# Fitting a nanobody to a Bacteroidota N-acetyltransferase

How do you grip a surface where greasy side chains lie among hydroxyls and positive charges? Covering the grease is favorable, but each polar group stripped of water needs a new partner. That is the problem this N-acetyltransferase from Bacteroidota poses for our binder, a nanobody.

Here is the target: MSIVTKFALATDESIDMLLKLVHELVIEKYSQVLNSQQLQEYIEKYYSPKYFVSEMNSMSNQSLMVYADNVAVGYARVTSRGKVPELLNDKRVVRIADFSILQSFMKPDVQESLWQKCFSVCKYVDAIWINEYQKNPILEFFESKGFLSKAGTFELDEIPLPSVCMIYQNSLK

And here is the starting nanobody: QLQLVESGGGLVQAGGSMRLSCAASRNIRDFVMGWHRQAPGKQRELVAKIIDDIPNYADSVKGRFTISRDNTKNTVYLQMNSLKVEDTAVYYCAALDLLTAELYWGQGTQVTVSS

The two are predicted to dock like this:
């Protein structure tokens, strides 16, 4: 199985495939914690063609796609957007958001490929943060990469679900 | 409070090369730098961006264009090789401040590729 992660931009040729993939990822990620109406509203708001293209083409976002045997199976976004945790105010930070892989391709080497490319974008900032719903299995993966949970009460901005904020601080000279 | 000034645009024959420069009014170390373009009747699109030394390219220019930055000169470059008529556009320099999330734009430079 050939695994590669690439930067992605929305193009006329790629957008339909990208939307199909991210819709599947969102459904798999949230179907256990959102009812059908909430999930549909979330997809319509944040993964409509116009909104998704605008976000992918924004300087604020670096989109990444992991491929298995030339089929796109995962997606992540490294972004300067979002409500930065207060302890990171005045620091150069990015968020890893939407880090997800189709369940049928959820293997360590696929996760590692997507992670390594995300991390390569992030090596120049002071810290990396994530905000994921409580008990999301991906939290253990980020813990294994050196992310530490922050004490406090958190919610996702887009969906009022309780969440965990985790922070990775880059080694500073 | 960042000003961006593009230069290097003009007329070039298909298959030719051109180098665009973007001079920033101050230190760009903490910025994502990028180039966008807008062809007549089309939406502005990202061509290339660079965070520190890691570039990202639109598929249509990958292998032909190279973005680079020189932080000591506060300058970003776009080397454009193997130019095609469809590369004709106004090219804009862009900068995103990683600390404040503010986005800055230059006024653009015209690139015209003739057959």
């Amino acid at each position: 199985m050939s695994i590669v992660t690439k930067f992605a931009l929305a193009t006329d040729e790629s957008i339909d495939m990208l939307l199909k993939l991210v819709h599947e990822l969102v459904i798999e990620k949230y179907s256990q914690v959102l009812n059908s109406q909430q999930l549909q509203e979330y997809i319509e708001k944040y993964y409509s063609p116009k909104y998704f293209v605008s976000e992918m083409n924004s300087m604020s976002n670096q989109s990444l796609m992991v491929y298995a045997d030339n089929v796109a199976v995962g997606y992540a976004r490294v972004t300067s957007r979002g409500k930065v945790p207060e302890l990171l105010n005045d620091k150069r930070v990015v968020r890893i958001a939407d880090f997800s892989i189709l369940q049928s391709f959820m293997k360590p080497d696929v996760q590692e490929s997507l992670w390594q490319k995300c991390f390569s974008v992030c090596k120049y900032v002071d810290a990396i943060w994530i905000n994921e719903y409580q008990k999301n299995p991906i939290l253990e993966f980020f813990e294994s990469k050196g992310f530490l949970s922050k004490a406090g009460t958190f919610e996702l901005d887009e969906i009022p679900l309780p969440s965990v904020c985790m922070i990775y601080q880059n080694s500073l000279k | 409070q960042l000003q961006l000034v593009e230069s290097g645009g003009g007329l070039v024959q298909a298959g030719g090369s051109m180098r665009l420069s973007c001079a920033a009014s101050r230190n760009i170390r903490d910025f994502v730098m990028g180039w966008h373009r807008q062809a007549p009747g089309k939406q502005r699109e990202l061509v290339a961006k660079i965070i520190d030394d890691i570039p990202n390219y639109a598929d249509s220019v990958k292998g032909r264009f190279t973005i680079s930055r020189d932080n000591t000169k506060n300058t970003v470059y776009l080397q454009m090789n193997s130019l095609k008529v469809e590369d004709t556009a106004v090219y804009y320099c862009a900068a995103l401040d990683l600390l404040t999330a503010e986005l800055y734009w230059g006024q653009g430079t015209q690139v015209t590729v003739s057959s």

Every structure and binding outcome here is computed rather than measured. Numbering runs sequentially along each chain, without an antibody scheme. Each step mutates the best design so far, the incumbent.

## 1. G34A/L96I

We begin at target Met59. The binder's Gly34, in CDR1, grazes it, while Leu96, in CDR3, rests against it and target Ser60. If you make G34A/L96I, predicted binding goes down. No reliable pose emerges, so crowding near Met59 is only a guess.

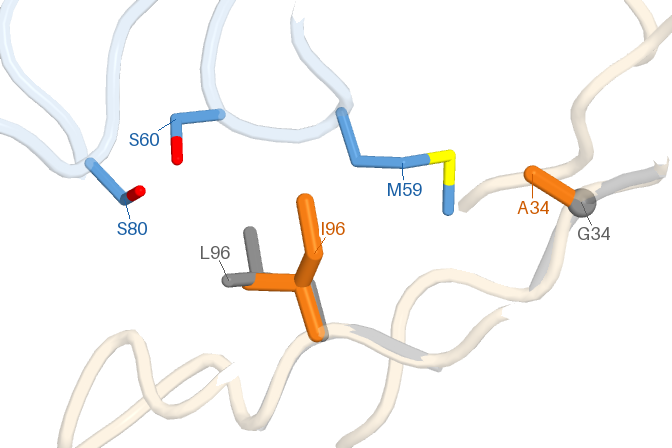
G34A/L96I laid onto the earlier pose, with old side chains gray, new ones orange, and target Met59, Ser60 and Ser80 blue. These views use one predicted model apiece and draw its polar contacts as dashes; a bond that most other predictions lack is treated as absent in the text.

## 2. A58W/A94I

The binder's Ala58, in CDR2, brushes target Leu9, and Ala94, in CDR3, brushes target Met59. The thing to know about A58W/A94I is that it weakens the modelled interaction. The variant cannot be placed with confidence, perhaps because one or both sites lack room.

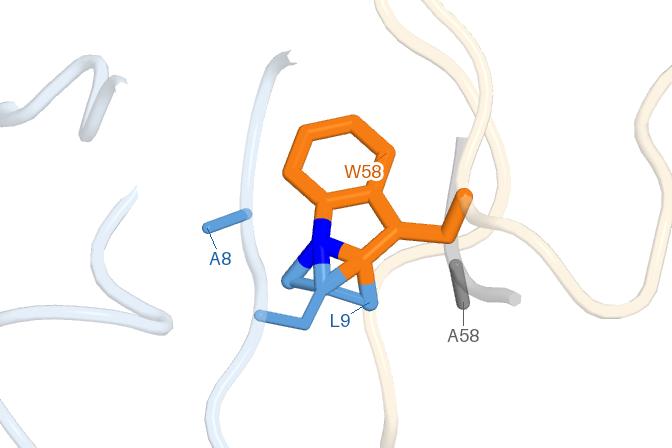
A58W beside target Ala8 and Leu9.

## 3. V32T/K49N

The binder's Val32, in CDR1, and Lys49, in CDR2, both lean on target Met59. The lysine also touches target Gln62 and hydrogen-bonds to the Asn61 backbone. Once V32T/K49N is made, the predicted interaction is undermined. We get no dependable pose, but these short, polar replacements plausibly cover methionine poorly.

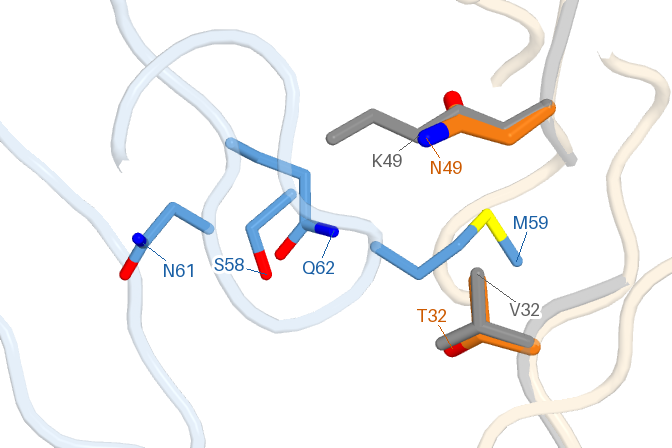
V32T/K49N laid onto the earlier pose, near target Met59, Asn61 and Gln62.

## 4. D53E/I54L

In CDR2, Asp53 skims target Lys123, and Ile54 lies against target Phe7 and Ser120. In the D53E/I54L variant, predicted recognition about equals the incumbent's, so we keep the starting design. Glu53 finds no lasting partner, while Leu54 meets target Phe7 and Val121. Similar chemistry seems to do a similar job.

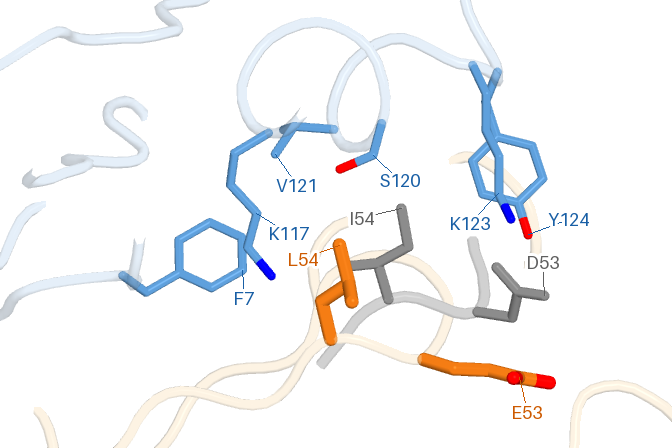
D53E/I54L near target Phe7, Ser120, Val121 and Lys123.

## 5. A94M/L99Y

In CDR3, Ala94 just reaches target Met59, and Leu99 rests on target Asp90 and Lys91. Computed binding by A94M/L99Y trails the incumbent's. Both replacements are larger, but without a trustworthy pose we have no contacts to explain the loss.

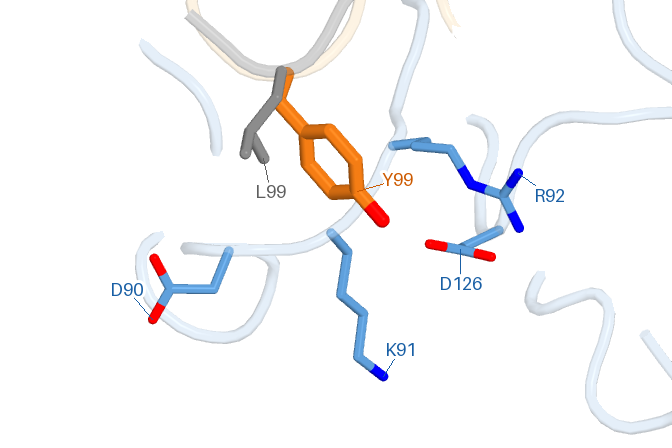
L99Y near target Asp90, Lys91 and Arg92.

## 6. D30S/A101D

Asp30, in CDR1, forms a salt bridge with target Arg92, while Ala101, in CDR3, grazes target Ser80. D30S/A101D is predicted to make a tighter binder, and it becomes the incumbent.

Ser30 gives up the bridge and settles against target Tyr124, while Asp101 hydrogen-bonds to target Ser60 and Ser80. A carboxylate is a good partner for hydroxyls, which may outweigh the lost bridge, though either mutation could contribute.

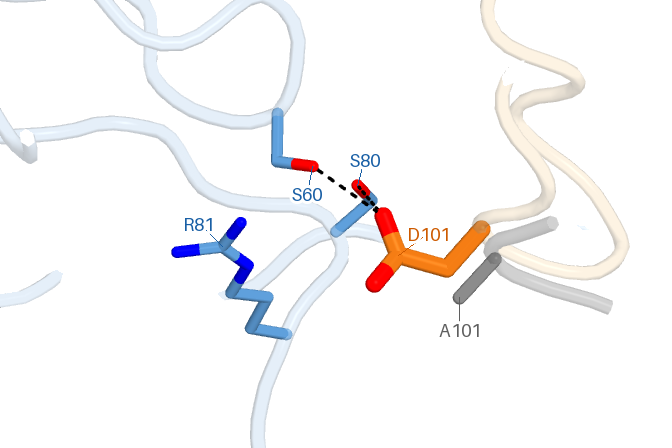
A101D with target Ser60, Ser80 and Arg81.

## 7. L96V/L98M

In CDR3, Leu96 contacts target Met59 and Ser60, and Leu98 lightly touches target Ser80, Val93 and Val94. If you make L96V/L98M, predicted binding goes up, so we carry both forward.

Val96 keeps Met59 but leaves Ser60, and Met98 adds a glancing contact with target Val125. Elsewhere, binder Asp52 gains a hydrogen bond to target Tyr124. A smaller side chain and a more flexible one may let the loop seat better.

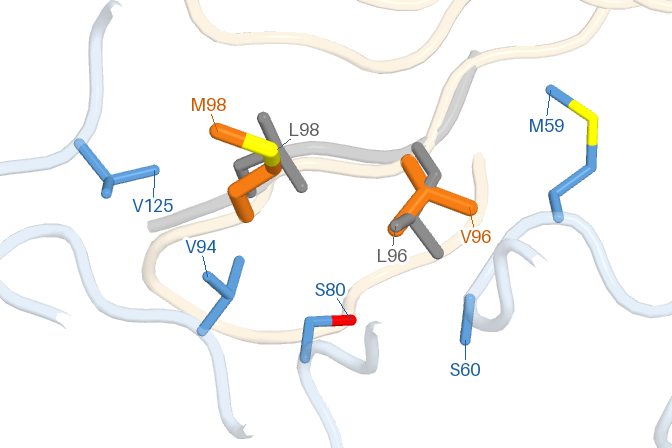
L96V/L98M near target Met59, Ser60, Val94 and Val125.

## 8. K49Y/A95Y

Binder Lys49 now lies along target Met59 and hydrogen-bonds to Gln62 and the backbones of Ser58 and Asn61. Ala95, in CDR3, brushes the same methionine. The thing to know about K49Y/A95Y is that it greatly weakens the predicted interaction. No convincing pose appears. Tyrosine probably cannot reproduce lysine's bonding, and either ring may be too bulky.

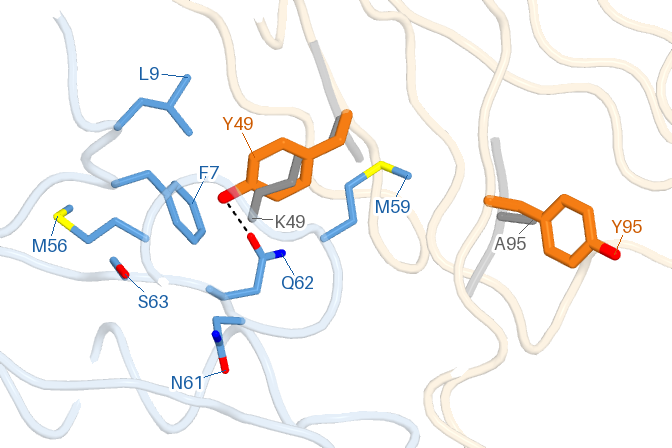
K49Y/A95Y near target Met59, Asn61 and Gln62.

## 9. K49R/A58F

We change that same lysine again, along with binder Ala58 at the edge of target Leu9. Once K49R/A58F is made, the modelled interaction is severely undermined.

Arg49 keeps Met59 and the backbone bonds and reaches Leu9, but loses the bond to Gln62. Phe58 only skims target Leu9 and Thr11, and binder Asp52 loses its polar links to target Lys123 and Tyr124. The larger residues may shift the fit of CDR2 as a whole.

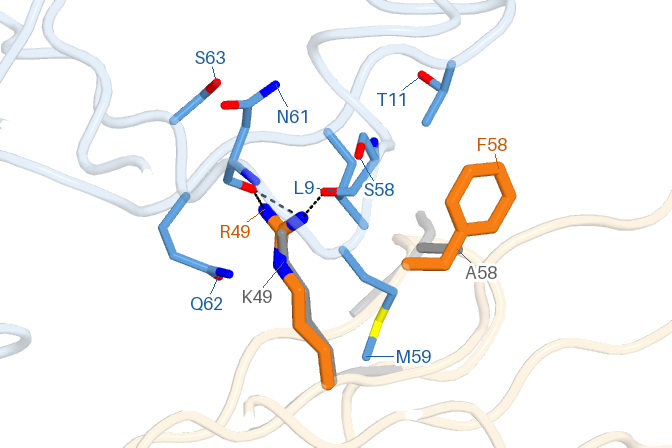
K49R/A58F near target Leu9, Thr11, Met59 and Gln62.

## 10. V96L/D101A

Here we restore two starting residues. Binder Val96 sits on target Met59, while Asp101 bonds to target Ser60 and Ser80 and now pairs with Arg81. In the V96L/D101A variant, predicted recognition is poorer than in the incumbent. Leu96 regains Ser60, but Ala101 merely grazes Ser80. Losing the polar network is a likely cost, though we cannot separate the reversions.

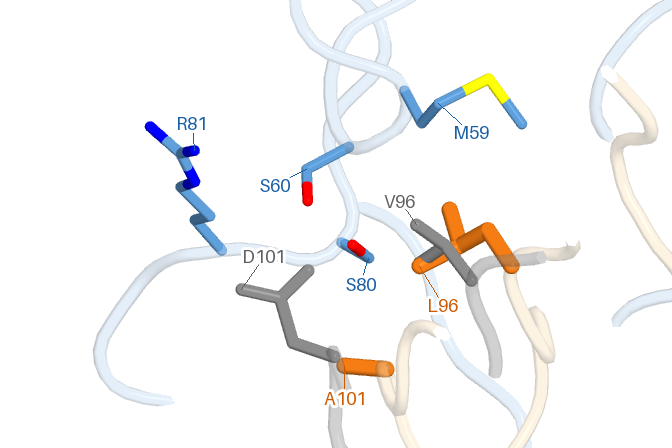
V96L/D101A with target Met59, Ser60, Ser80 and Arg81.

## 11. V32M/D52H

Binder Val32 covers target Met59. Asp52, in CDR2, forms a salt bridge with target Lys123 and a hydrogen bond with Tyr124. Computed binding by V32M/D52H falls far behind the incumbent's.

Met32 contacts target Ser60 in place of Met59, and His52 touches Tyr124 without either polar bond. Binder Arg29, Ile54 and Asp101 also lose contacts, suggesting a disturbance across all three loops.

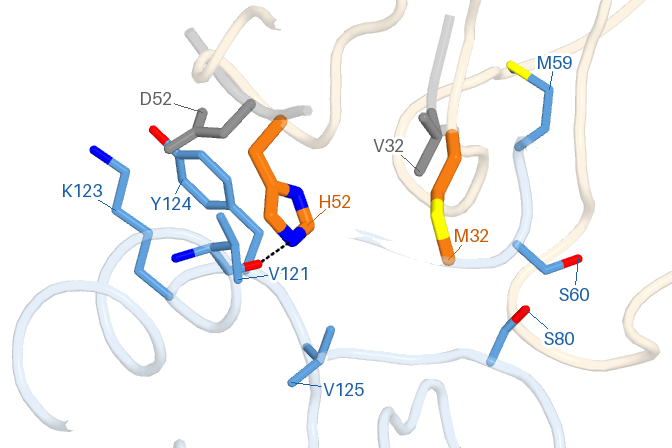
V32M/D52H near target Met59, Ser60, Lys123 and Tyr124.

## 12. R29Y/G34Y

In CDR1, Arg29 leans on target Tyr124, and Gly34 just meets target Met59. R29Y/G34Y is expected to make a much looser binder than the incumbent. No reliable pose results. Together with step 1, this suggests little room at position 34, although neither step changes it alone.

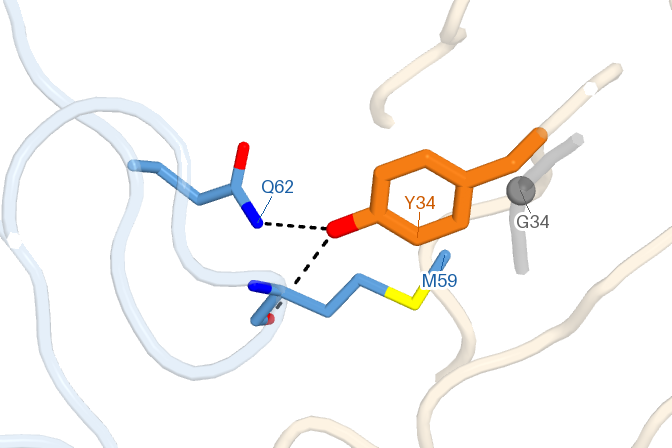
G34Y beside target Met59 and Gln62.

## 13. R29I/L99G

Take binder Arg29 again, on target Tyr124, with Leu99, which lies against target Lys91 and Arg92. If you make R29I/L99G, predicted binding goes up sharply, and we have a new incumbent.

Ile29 keeps Tyr124, and Gly99 forms a backbone-to-backbone hydrogen bond with target Val93. Binder Asn56 gains a bond to the target's Phe7 backbone, though Asp52 leaves Tyr124 and Lys49 loses its Ser58 bond. Glycine may let the main chains approach, while removing arginine may ease repulsion near target Arg92. Either could drive the gain.

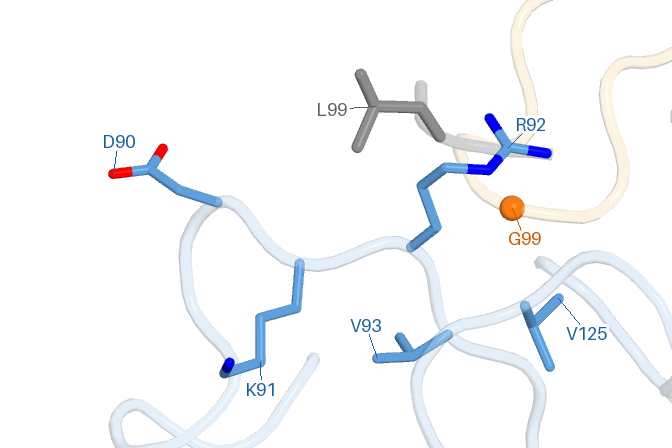
L99G near target Lys91, Arg92 and Val93.

## 14. N56W/D101E

Besides its backbone bond, Asn56 in CDR2 touches target Phe7 and Leu9. Binder Asp101 bonds to target Ser60 and Ser80. The thing to know about N56W/D101E is that it greatly weakens the computed interaction. Trp56 retains only Leu9, and Glu101 touches target Ser80 and Arg81 without hydrogen bonds. The charge is unchanged, so poorer geometry is a likely cause.

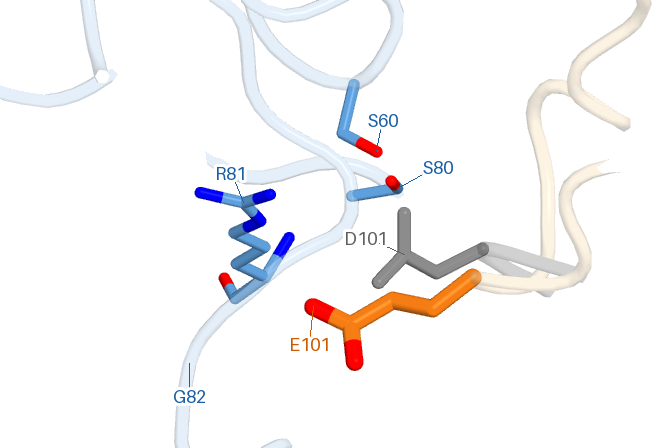
D101E with target Ser60, Ser80 and Arg81.

## 15. I54L/G99L

Binder Ile54 rests on target Phe7, and Gly99 bonds to the target's Val93 backbone. Once I54L/G99L is made, the predicted interaction is badly undermined.

Both leucines touch more target residues, yet the Val93 bond disappears. So do binder Asp97's salt bridge to target Arg92, Met98's contact with target Val94, and Asn56's backbone bond. Since the pair containing I54L in step 4 is tolerated, suspicion falls on G99L.

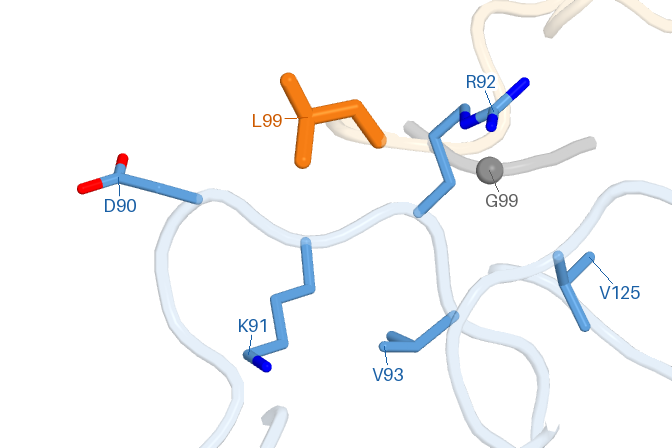
G99L near target Asp90, Lys91, Arg92 and Val93.

## 16. D52G/N56A

In CDR2, Asp52 pairs with target Lys123, while Asn56 bonds to target Phe7 and touches Leu9. Predicted binding by D52G/N56A resembles that of the incumbent, which stays.

Gly52 has no steady partner, Ala56 keeps only Leu9, and binder Val32 slips off target Met59. The contacts do not explain this tolerance. Perhaps the lost polar bonds only just repay the cost of shedding water.

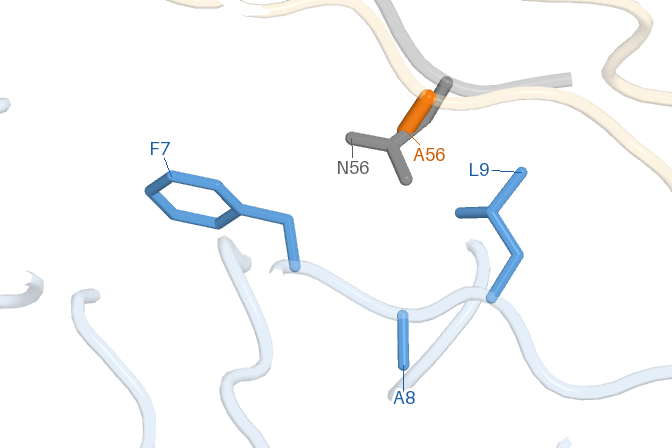
N56A beside target Phe7, Ala8 and Leu9.

## What this target wants

The best design comes from step 13 and carries R29I/D30S/L96V/L98M/L99G/A101D. It is predicted to bind far better than the start, with a confidently modelled interface.

Here is its sequence: QLQLVESGGGLVQAGGSMRLSCAASRNIISFVMGWHRQAPGKQRELVAKIIDDIPNYADSVKGRFTISRDNTKNTVYLQMNSLKVEDTAVYYCAAVDMGTDELYWGQGTQVTVSS

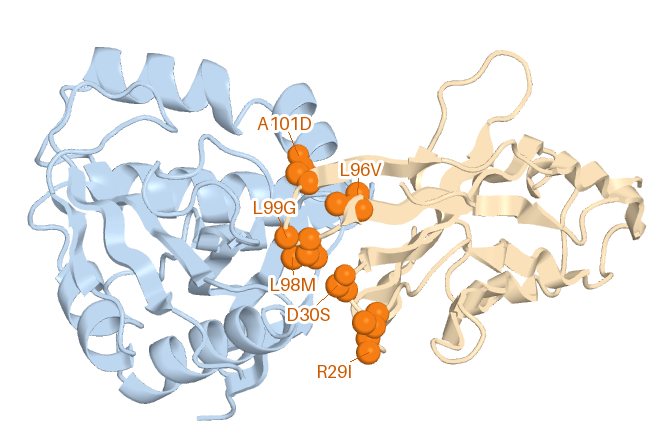
The final complex, with the target pale blue, the binder pale orange, and side chains that differ from the start as orange spheres.

Mutations come in pairs here, so preferences at single positions are inferences. Around target Met59, the predictions favor compact hydrophobic side chains, the binder's Val32 and Val96, alongside framework His36 and with Lys49 bonding to target Asn61 and Gln62. They favor aliphatic residues at binder positions 51 and 54 against target Phe7, and uncharged Ile29 and Ser30 against target Tyr124.

In CDR3, they favor glycine at 99 for backbone pairing with target Val93, and aspartate at 101 for target Ser60 and Ser80. Nearby, Asp97 meets target Arg92, and flexible Met98 meets target Val94.

The polar bonds from binder positions 52 and 56 appear dispensable. What the predictions warn against is replacing Lys49, putting leucine back at 99, shortening or lengthening Asp101, and adding bulk at binder positions 34, 58, 94 and 95.